# Nanobody mutations at a helical surface of a Nostoc RidA protein

The nanobody covers a largely helical surface of a RidA family protein from an unclassified Nostoc. Acidic side chains run along this surface, beside a small hydrophobic patch, an arginine and several polar loop residues. All structures here are predicted, and each verdict on binding is computed from them rather than measured.

Target sequence: MSYREVIIPKGMEILFEKFHYCPGIKVGNTLYISGQVGRDENLQVVKGIEAQFVQAFENVNLVLEAGGATFDNVVEMMTYHVTGAGLGELQTEAIASSQSPNIIPFLPIFMQVKDRYFTNNFPTWTGLGVVGLSTPGLIVEIKCMAIVDS

Starting nanobody, 125 residues: QVQLVETGGGLVQAGGSLRLSCAASGRTSILLLMAWFRQAPGTEREFVALISWSGTAYYADSVKGRFVISRDNDKNMAYLQMNSLKSEDTAIYYCGAAVKRDSRIRRPPEGYDYWGQGTQVTVSS

Co-folded model of the target and the binder:
Amino acid sequence: MSYREVIIPKGMEILFEKFHYCPGIKVGNTLYISGQVGRDENLQVVKGIEAQFVQAFENVNLVLEAGGATFDNVVEMMTYHVTGAGLGELQTEAIASSQSPNIIPFLPIFMQVKDRYFTNNFPTWTGLGVVGLSTPGLIVEIKCMAIVDS
Amino acid sequence: QVQLVETGGGLVQAGGSLRLSCAASGRTSILLLMAWFRQAPGTEREFVALISWSGTAYYADSVKGRFVISRDNDKNMAYLQMNSLKSEDTAIYYCGAAVKRDSRIRRPPEGYDYWGQGTQVTVSS
């Protein structure tokens, strides 16, 4: 018997079939989730800062549901936030909206969005600034791990 | 504060169609969930359909295949296309919205932060 179960939500088959990685892998009661970005079902980068954060979390949710989990099951979250020149057209807005020397742009908006998904059980969290993600216009990638059962 | 206003209710013959609309207004974060519930006299408010901000839809078994929920995020609108209407679909239809995503309570009415005033749908035989 295989020790692992590949988790492919409806609409993410291309990731496995063409790009050769799993949206999720379940091992026993542990669900490993590939990093999710703010791309819609047509693989287009979502415009709007809050909207892109929401889309990234909604993509995490698709994998969670396919694995039999919810955000209450997430025990670890890592977030990768594009900074500096990697923001492209958004760099001016990030600078104009900053009131402090924060490296992570739009962090208050991200915090507000995060709190709408983690309403009961809060995960561990590491947030990092990065020079870029896989496609221009992406501003965040969210990597989660969940424990499905008690 | 978010305000929800339903329109599109009315009287229709069995087998007919109606399209309900829900307009969201006011200063708000993105509404993560929008949903339709209904309530017939002497019953509790029952779940009909919900749609996430990203467009993922979920339906009650009683309406699956007949009703289609959609939303237009640019206009802050949600729609319920009701086809093949039956007399048992007669109810007041309420639009609900949530700013949080707690999947444990998304079908119960308690999972929704805002409600409209409702619109009557009457299906005659």
């Amino acid at each position: 018997m295989s020790y692992r179960e590949v988790i492919i939500p409806k609409g993410m088959e291309i990731l496995f079939e063409k790009f050769h990685y799993c949206p999720g892998i379940k091992v026993g009661n542990t669900l490993y989730i590939s990093g999710q970005v703010g791309r819609d079902e047509n693989l287009q980068v979502v415009k709007g800062i809050e909207a892109q954060f929401v889309q990234a979390f909604e993509n995490v949710n698709l994998v969670l549901e396919a694995g039999g989990a919810t955000f209450d099951n997430v025990v670890e979250m890592m977030t990768y936030h594009v900074t500096g020149a990697g923001l492209g057209e958004l760099q001016t807005e990030a600078i104009a909206s900053s009131q402090s020397p924060n490296i992570i742009p739009f962090l208050p908006i991200f915090m507000q969005v995060k709190d709408r998904y983690f309403t009961n059980n809060f995960p561990t969290w590491t947030g990092l600034g990065v020079v870029g993600l896989s496609t221009p216009g992406l501003i965040v990638e969210i990597k989660c791990m969940a424990i499905v059962d008690s | 504060q978010v305000q929800l206003v339903e329109t599109g209710g009315g009287l229709v013959q069995a087998g007919g169609s109606l399209r309900l609309s829900c307009a969201a207004s006011g200063r708000t974060s993105i509404l993560l969930l929008m949903a339709w519930f209904r309530q017939a006299p002497g019953t509790e408010r029952e779940f009909v359909a919900l749609i996430s901000w990203s467009g993922t839809a979920y339906y009650a078994d009683s309406v699956k295949g007949r009703f289609v929920i959609s939303r237009d995020n640019d206009k802050n609108m949600a729609y319920l296309q009701m086809n093949s209407l039956k007399s048992e679909d007669t109810a007041i239809y309420y639009c609900g919205a949530a700013v949080k995503r707690d999947s444990r309570i998304r079908r119960p009415p308690e999972g929704y932060d805002y409600w409209g005033q409702g619109t009557q749908v009457t299906v005659s035989s």

In the starting model, CDR1 lies against target Glu50, Ala51 and Val54, CDR2 reaches target Glu58 and Glu65, and CDR3 extends toward target Asp72 and Arg116. Every mutation is in the binder, and each mutant is compared with the template, the best design up to that point.

## 1. Leu32Val + Ser52Asn

Leu32Val + Ser52Asn is expected to hurt binding greatly. In the template, Leu32 rests against target Val54 and Tyr117, while Ser52 only grazes target Glu58. The mutant cannot be placed reliably, so its contacts are unknown. Valine may be too short to fill the leucine's space.

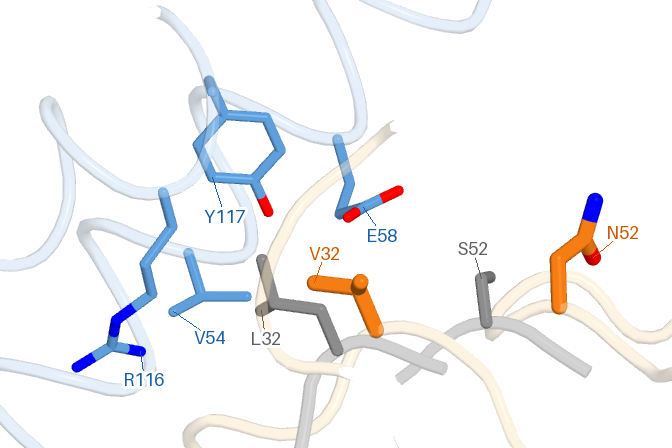
Leu32Val + Ser52Asn near target Val54, Glu58 and Tyr117, with old side chains in gray, new ones in orange and target residues in blue. The close-ups each come from a single predicted structure, whose polar contacts are dashed; the text counts only contacts that most of the models share.

## 2. Ser54Gly + Arg104Pro

Together, Ser54Gly + Arg104Pro are expected to hurt severely. Binder Ser54 normally lies against target Glu58, and Arg104 forms a salt bridge with target Asp72. No dependable complex emerges for the mutant. Proline cannot supply that charge pair, and both replacements may alter the shape of their loops.

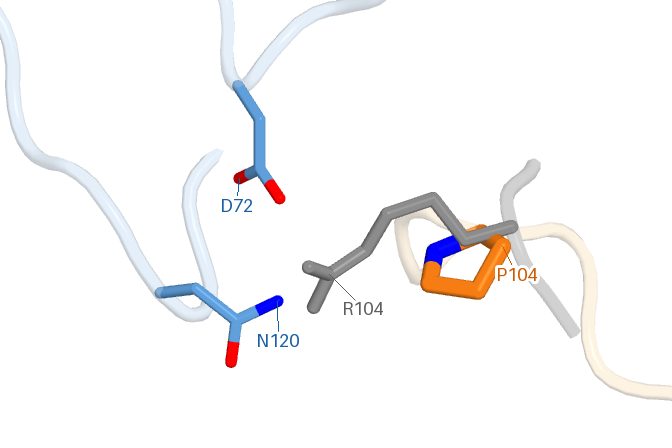
Arg104Pro beside target Asp72 and Asn120.

## 3. Leu32Gln + Ser52Arg

The Leu32Gln + Ser52Arg pair is expected to hurt badly, and leaves the binding orientation uncertain. Glutamine brings a polar amide to the hydrophobic contact with target Val54 and Tyr117. Arginine could in principle pair with target Glu58, but may be too bulky for the serine's place.

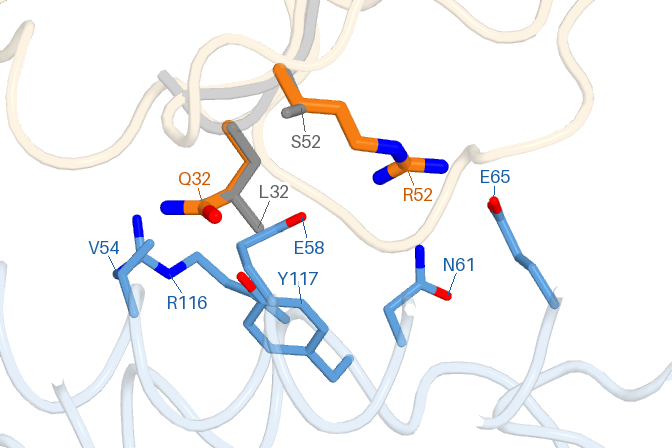
Leu32Gln + Ser52Arg overlaid on the template's pose, near target Val54, Glu58 and Tyr117.

## 4. Ile30Phe + Arg106Leu

Ile30Phe + Arg106Leu is expected to hurt. Phe30 still meets target Glu50 and Val54, but loses the isoleucine's contact with target Ala51 and its backbone hydrogen bond to Glu50, suggesting that the ring fits less well. Leu106 gives up the salt bridge to target Glu65. Elsewhere, binder Arg101 loses its charge pair with target Glu58, while Arg104 gains a hydrogen bond to target Asn120.

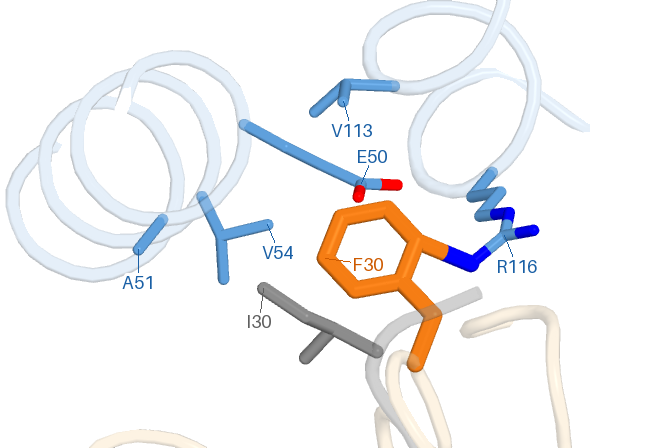
Ile30Phe among target Glu50, Ala51, Val54 and Arg116.

## 5. Arg101Lys + Ser103Thr

Arg101Lys + Ser103Thr, although chemically conservative, is expected to hurt greatly. The template's Arg101 pairs with target Glu58, leans on target Tyr117 and shares a backbone hydrogen bond with target Arg116. Ser103 sits against target Thr70. The mutant has no reliable placement; the loss of the flat guanidinium group or crowding by threonine's methyl could contribute.

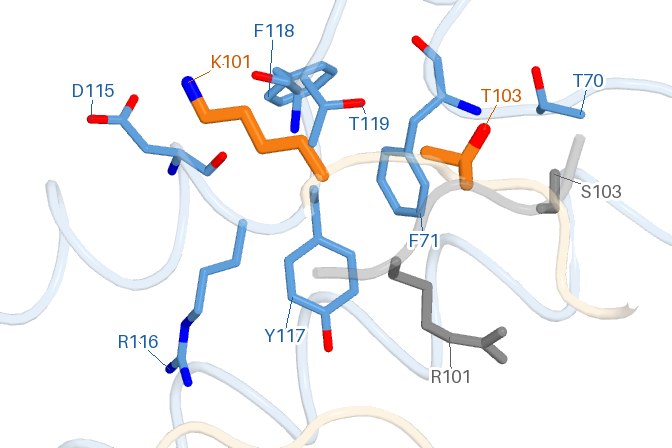
Arg101Lys + Ser103Thr overlaid on the template's pose, near target Thr70, Arg116 and Tyr117.

## 6. Ser29Arg + Arg104Ser

Introducing Ser29Arg + Arg104Ser is expected to hurt substantially. Ser29 only brushes target Glu50 and Arg116, whereas Arg29 presses against Arg116 and brings two positive charges together. Ser104 loses the salt bridge to target Asp72, and the one between binder Arg106 and target Glu65 also disappears. Poorer charge matching is a plausible cause.

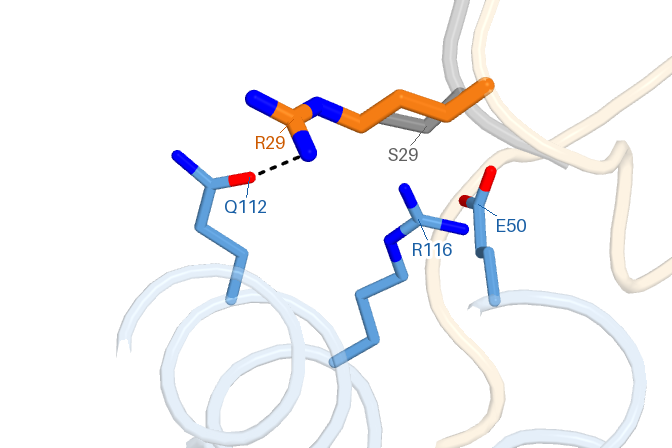
Ser29Arg beside target Glu50, Gln112 and Arg116.

## 7. Leu32Ala + Tyr58Met

Leu32Ala + Tyr58Met is expected to hurt severely, and yields no trustworthy complex. Alanine removes most of the side chain that covers target Val54 and Tyr117. Methionine lacks the hydroxyl that suits Tyr58 to hydrogen bonding with target Glu65. Either loss could matter.

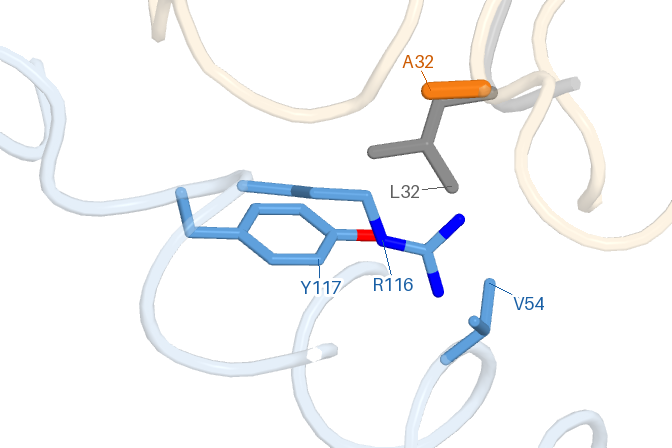
Leu32Ala overlaid on the template's pose, with target Val54, Arg116 and Tyr117.

## 8. Leu32Phe + Tyr58Phe

The double mutation Leu32Phe + Tyr58Phe is expected to hurt greatly. Its orientation on the target is unresolved. A rigid ring at position 32 may crowd target Val54 and Tyr117, while Phe58 has no hydroxyl to offer target Glu65. Smaller, polar and larger replacements for Leu32 have now all fared poorly, though always alongside another mutation.

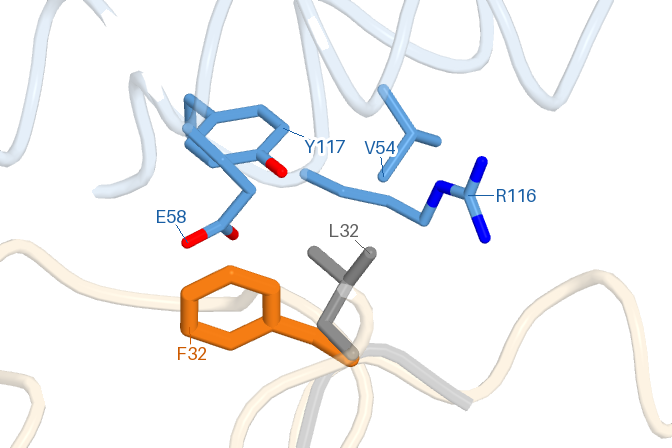
Leu32Phe overlaid on the template's pose, with target Val54, Glu58 and Tyr117.

## 9. Thr56His + Tyr58Phe

Thr56His + Tyr58Phe is expected to hurt. His56 settles against target Leu62, which threonine scarcely reaches. Phe58, however, loses the hydrogen bond to target Glu65 and keeps only a glancing contact. The added packing apparently does not make up for that polar interaction.

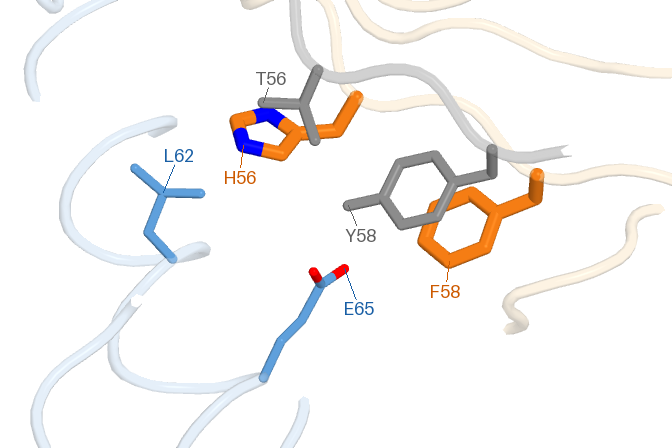
Thr56His + Tyr58Phe beside target Leu62 and Glu65.

## 10. Ser29Pro + Pro108Lys

Ser29Pro + Pro108Lys is expected to help, and both mutations enter the template. Pro29 only skims target Glu50 and drops serine's faint contact with target Arg116. Position 108 makes no lasting contact before or after. Binder Ser54 gains a hydrogen bond to target Glu58. Contacts at the mutated sites do not explain the gain, which may reflect a change in loop conformation.

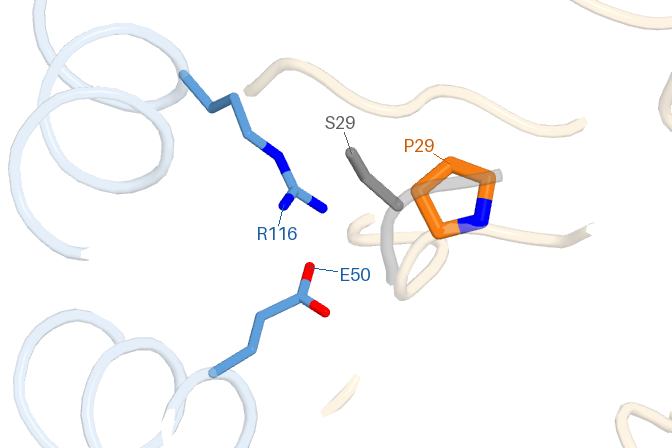
Ser29Pro beside target Glu50 and Arg116.

## 11. Ile30Leu + Arg101Thr

On the new template, Ile30Leu + Arg101Thr is expected to hurt. Leu30 still covers target Glu50, Ala51 and Val54 but loses the backbone hydrogen bond to target Arg116, perhaps because its different branching shifts the loop. Thr101 keeps its backbone bond to target Arg116 and its contact with target Tyr117, but gives up the salt bridge to target Glu58 without finding a new partner. Binder Ser54 adds a backbone hydrogen bond to that glutamate.

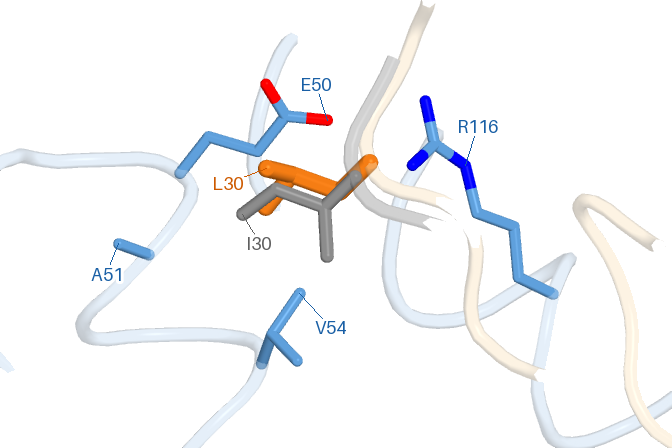
Ile30Leu among target Glu50, Ala51, Val54 and Arg116.

## 12. Arg101Phe + Arg106His

The Arg101Phe + Arg106His pair is expected to help, and this mutant becomes the template. Phe101 retains the interactions with target Arg116 and Tyr117 and also lies against target Asn61 and Phe71. His106 has no persistent partner. The salt bridges to target Glu58 and Glu65 are both gone, so neither appears essential.

Binder Ser52 and the Ser54 backbone gain hydrogen bonds to target Glu58, and binder Asp102 moves its hydrogen bond from target Asn120 to Thr119. Aromatic packing and these new bonds plausibly outweigh the lost charge pairs, though the two mutations' effects cannot be separated.

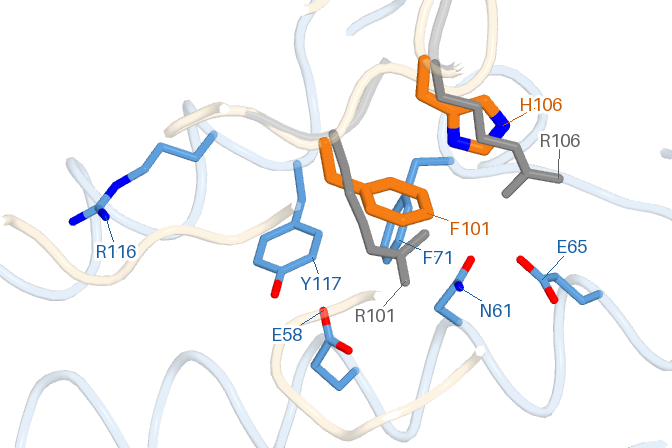
Arg101Phe + Arg106His with target Glu58, Asn61, Glu65, Phe71 and Tyr117.

## 13. Tyr58Leu + Asp102Glu

Tyr58Leu + Asp102Glu is expected to hurt greatly. Leu58 loses both the hydrogen bond and the packing with target Glu65. Glu102 keeps its hold on target Thr119 and avoids aspartate's close approach to the like-charged target Asp72, which suggests that position 58 is the costlier change. Binder Trp53 also parts from target Ala51 and Gln55, and binder Lys100 from target Arg116.

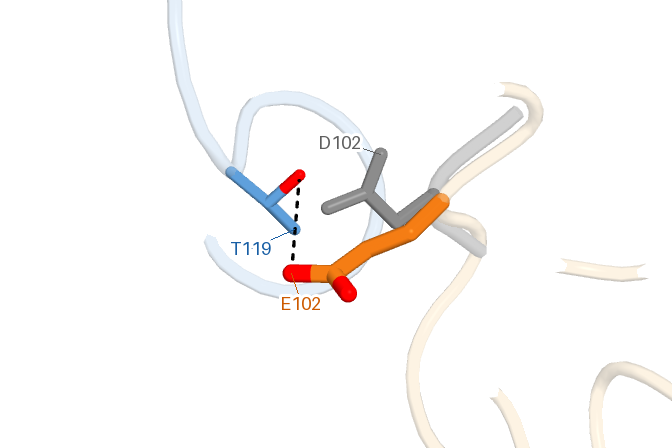
Asp102Glu beside target Thr119.

## 14. Phe101Gly + Ser103Gly

Making Phe101Gly + Ser103Gly is expected to hurt severely, with no credible bound arrangement. The mutations remove the ring that meets target Asn61, Phe71 and Tyr117, along with the serine beside target Thr70. Two glycines may also leave CDR3 too flexible.

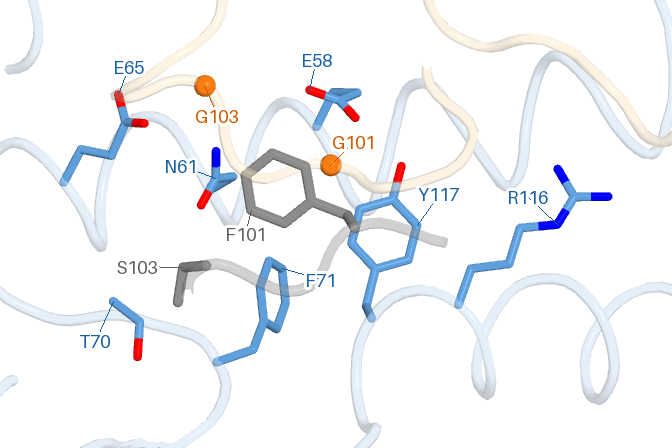
Phe101Gly + Ser103Gly near target Asn61, Thr70, Phe71 and Tyr117.

## 15. Ile30Arg + Arg104Glu

Ile30Arg + Arg104Glu is expected to hurt badly. The new contacts cannot be assigned with confidence, but both changes look mismatched. Arg30 puts a charge where isoleucine covers target Ala51 and Val54. Glu104 replaces an arginine bonded to target Asp72 and Asn120, and would probably repel that aspartate.

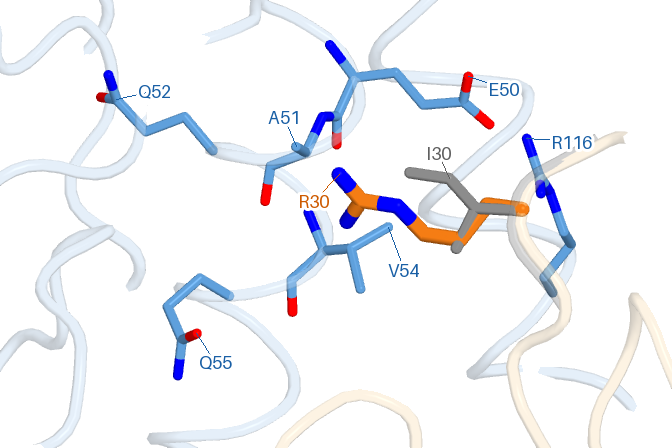
Ile30Arg overlaid on the template's pose, near target Glu50, Ala51, Val54 and Arg116.

## 16. Ser54Thr + Lys100Arg

Combining Ser54Thr + Lys100Arg is expected to hurt greatly. Thr54 stays against target Glu58 but loses serine's side-chain and backbone hydrogen bonds to it, possibly because the extra methyl disturbs their geometry. Arg100 touches target Arg116 and Thr119 as lysine does, and binder Asp102 gains a hydrogen bond to target Asn120. The contacts thus point to position 54, without clearing Arg100.

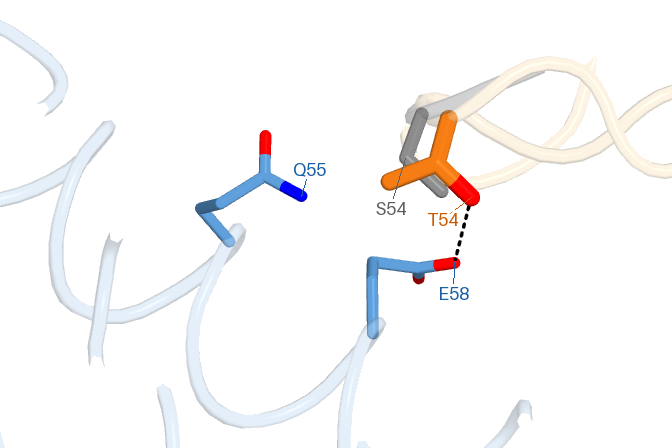
Ser54Thr beside target Gln55 and Glu58.

## 17. Val99Ala + Lys100Arg

Val99Ala + Lys100Arg is expected to hurt. Either residue at position 99 makes only marginal contact with target Arg116. Arg100 remains against that arginine but leaves target Thr119, and binder Trp53 loses contact with target Gln55. These losses may reflect a small shift in how the nanobody sits.

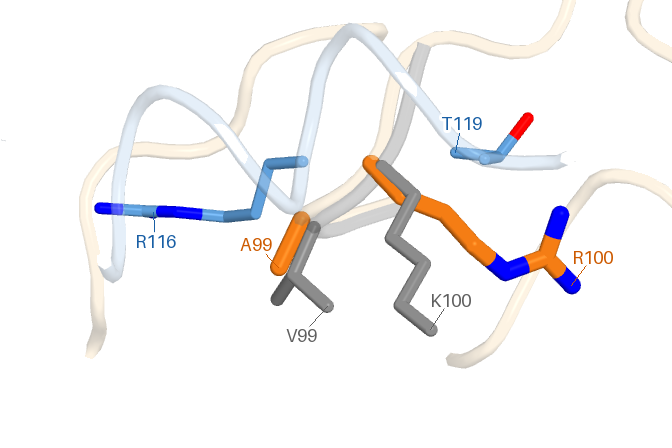
Val99Ala + Lys100Arg beside target Arg116 and Thr119.

## The best design and what the target favors

Mutant 12 is the best design, carrying Ser29Pro + Arg101Phe + Arg106His + Pro108Lys. Relative to the starting nanobody, these mutations together are expected to help binding greatly, and the interface is modelled with confidence.

Final sequence: QVQLVETGGGLVQAGGSLRLSCAASGRTPILLLMAWFRQAPGTEREFVALISWSGTAYYADSVKGRFVISRDNDKNMAYLQMNSLKSEDTAIYYCGAAVKFDSRIHRKPEGYDYWGQGTQVTVSS

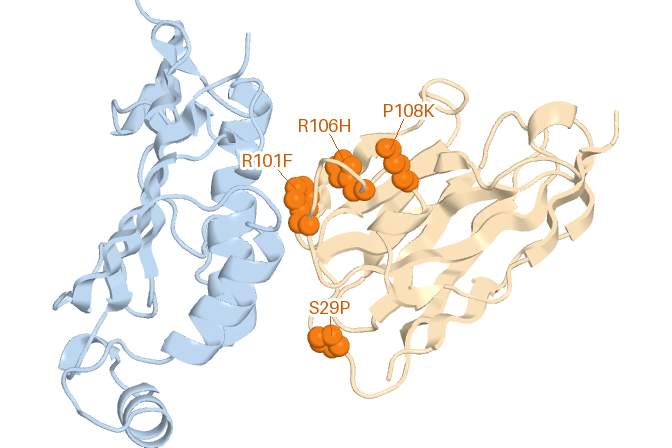
The whole final complex, with the target in pale blue, the binder in pale orange and side chains that differ from the start as orange spheres.

The predictions favor closely fitted hydrophobic residues around target Val54, supplied by binder Ile30, Leu32 and Trp53. They also favor an aromatic ring at binder position 101, against target Asn61, Phe71 and Tyr117, with its backbone bonded to target Arg116.

The target's acidic residues are best matched in different ways: Glu58 by the binder's small Ser52 and Ser54, Glu65 by its Tyr58, and Asp72 by its positively charged Arg104. Binder Lys100 and Asp102 cover target Thr119, and Ser103 meets target Thr70. Binder positions 29, 106 and 108 make little direct contact in the best design and accept some change.

The predictions disfavor resizing Leu32, placing a charge on the hydrophobic patch or an arginine near target Arg116, removing the Tyr58 hydroxyl or the Arg104 charge, and replacing contact residues with glycine. Even similar side chains can fare poorly at this interface. Because every mutant carries a pair of mutations, these preferences for single positions remain inferences.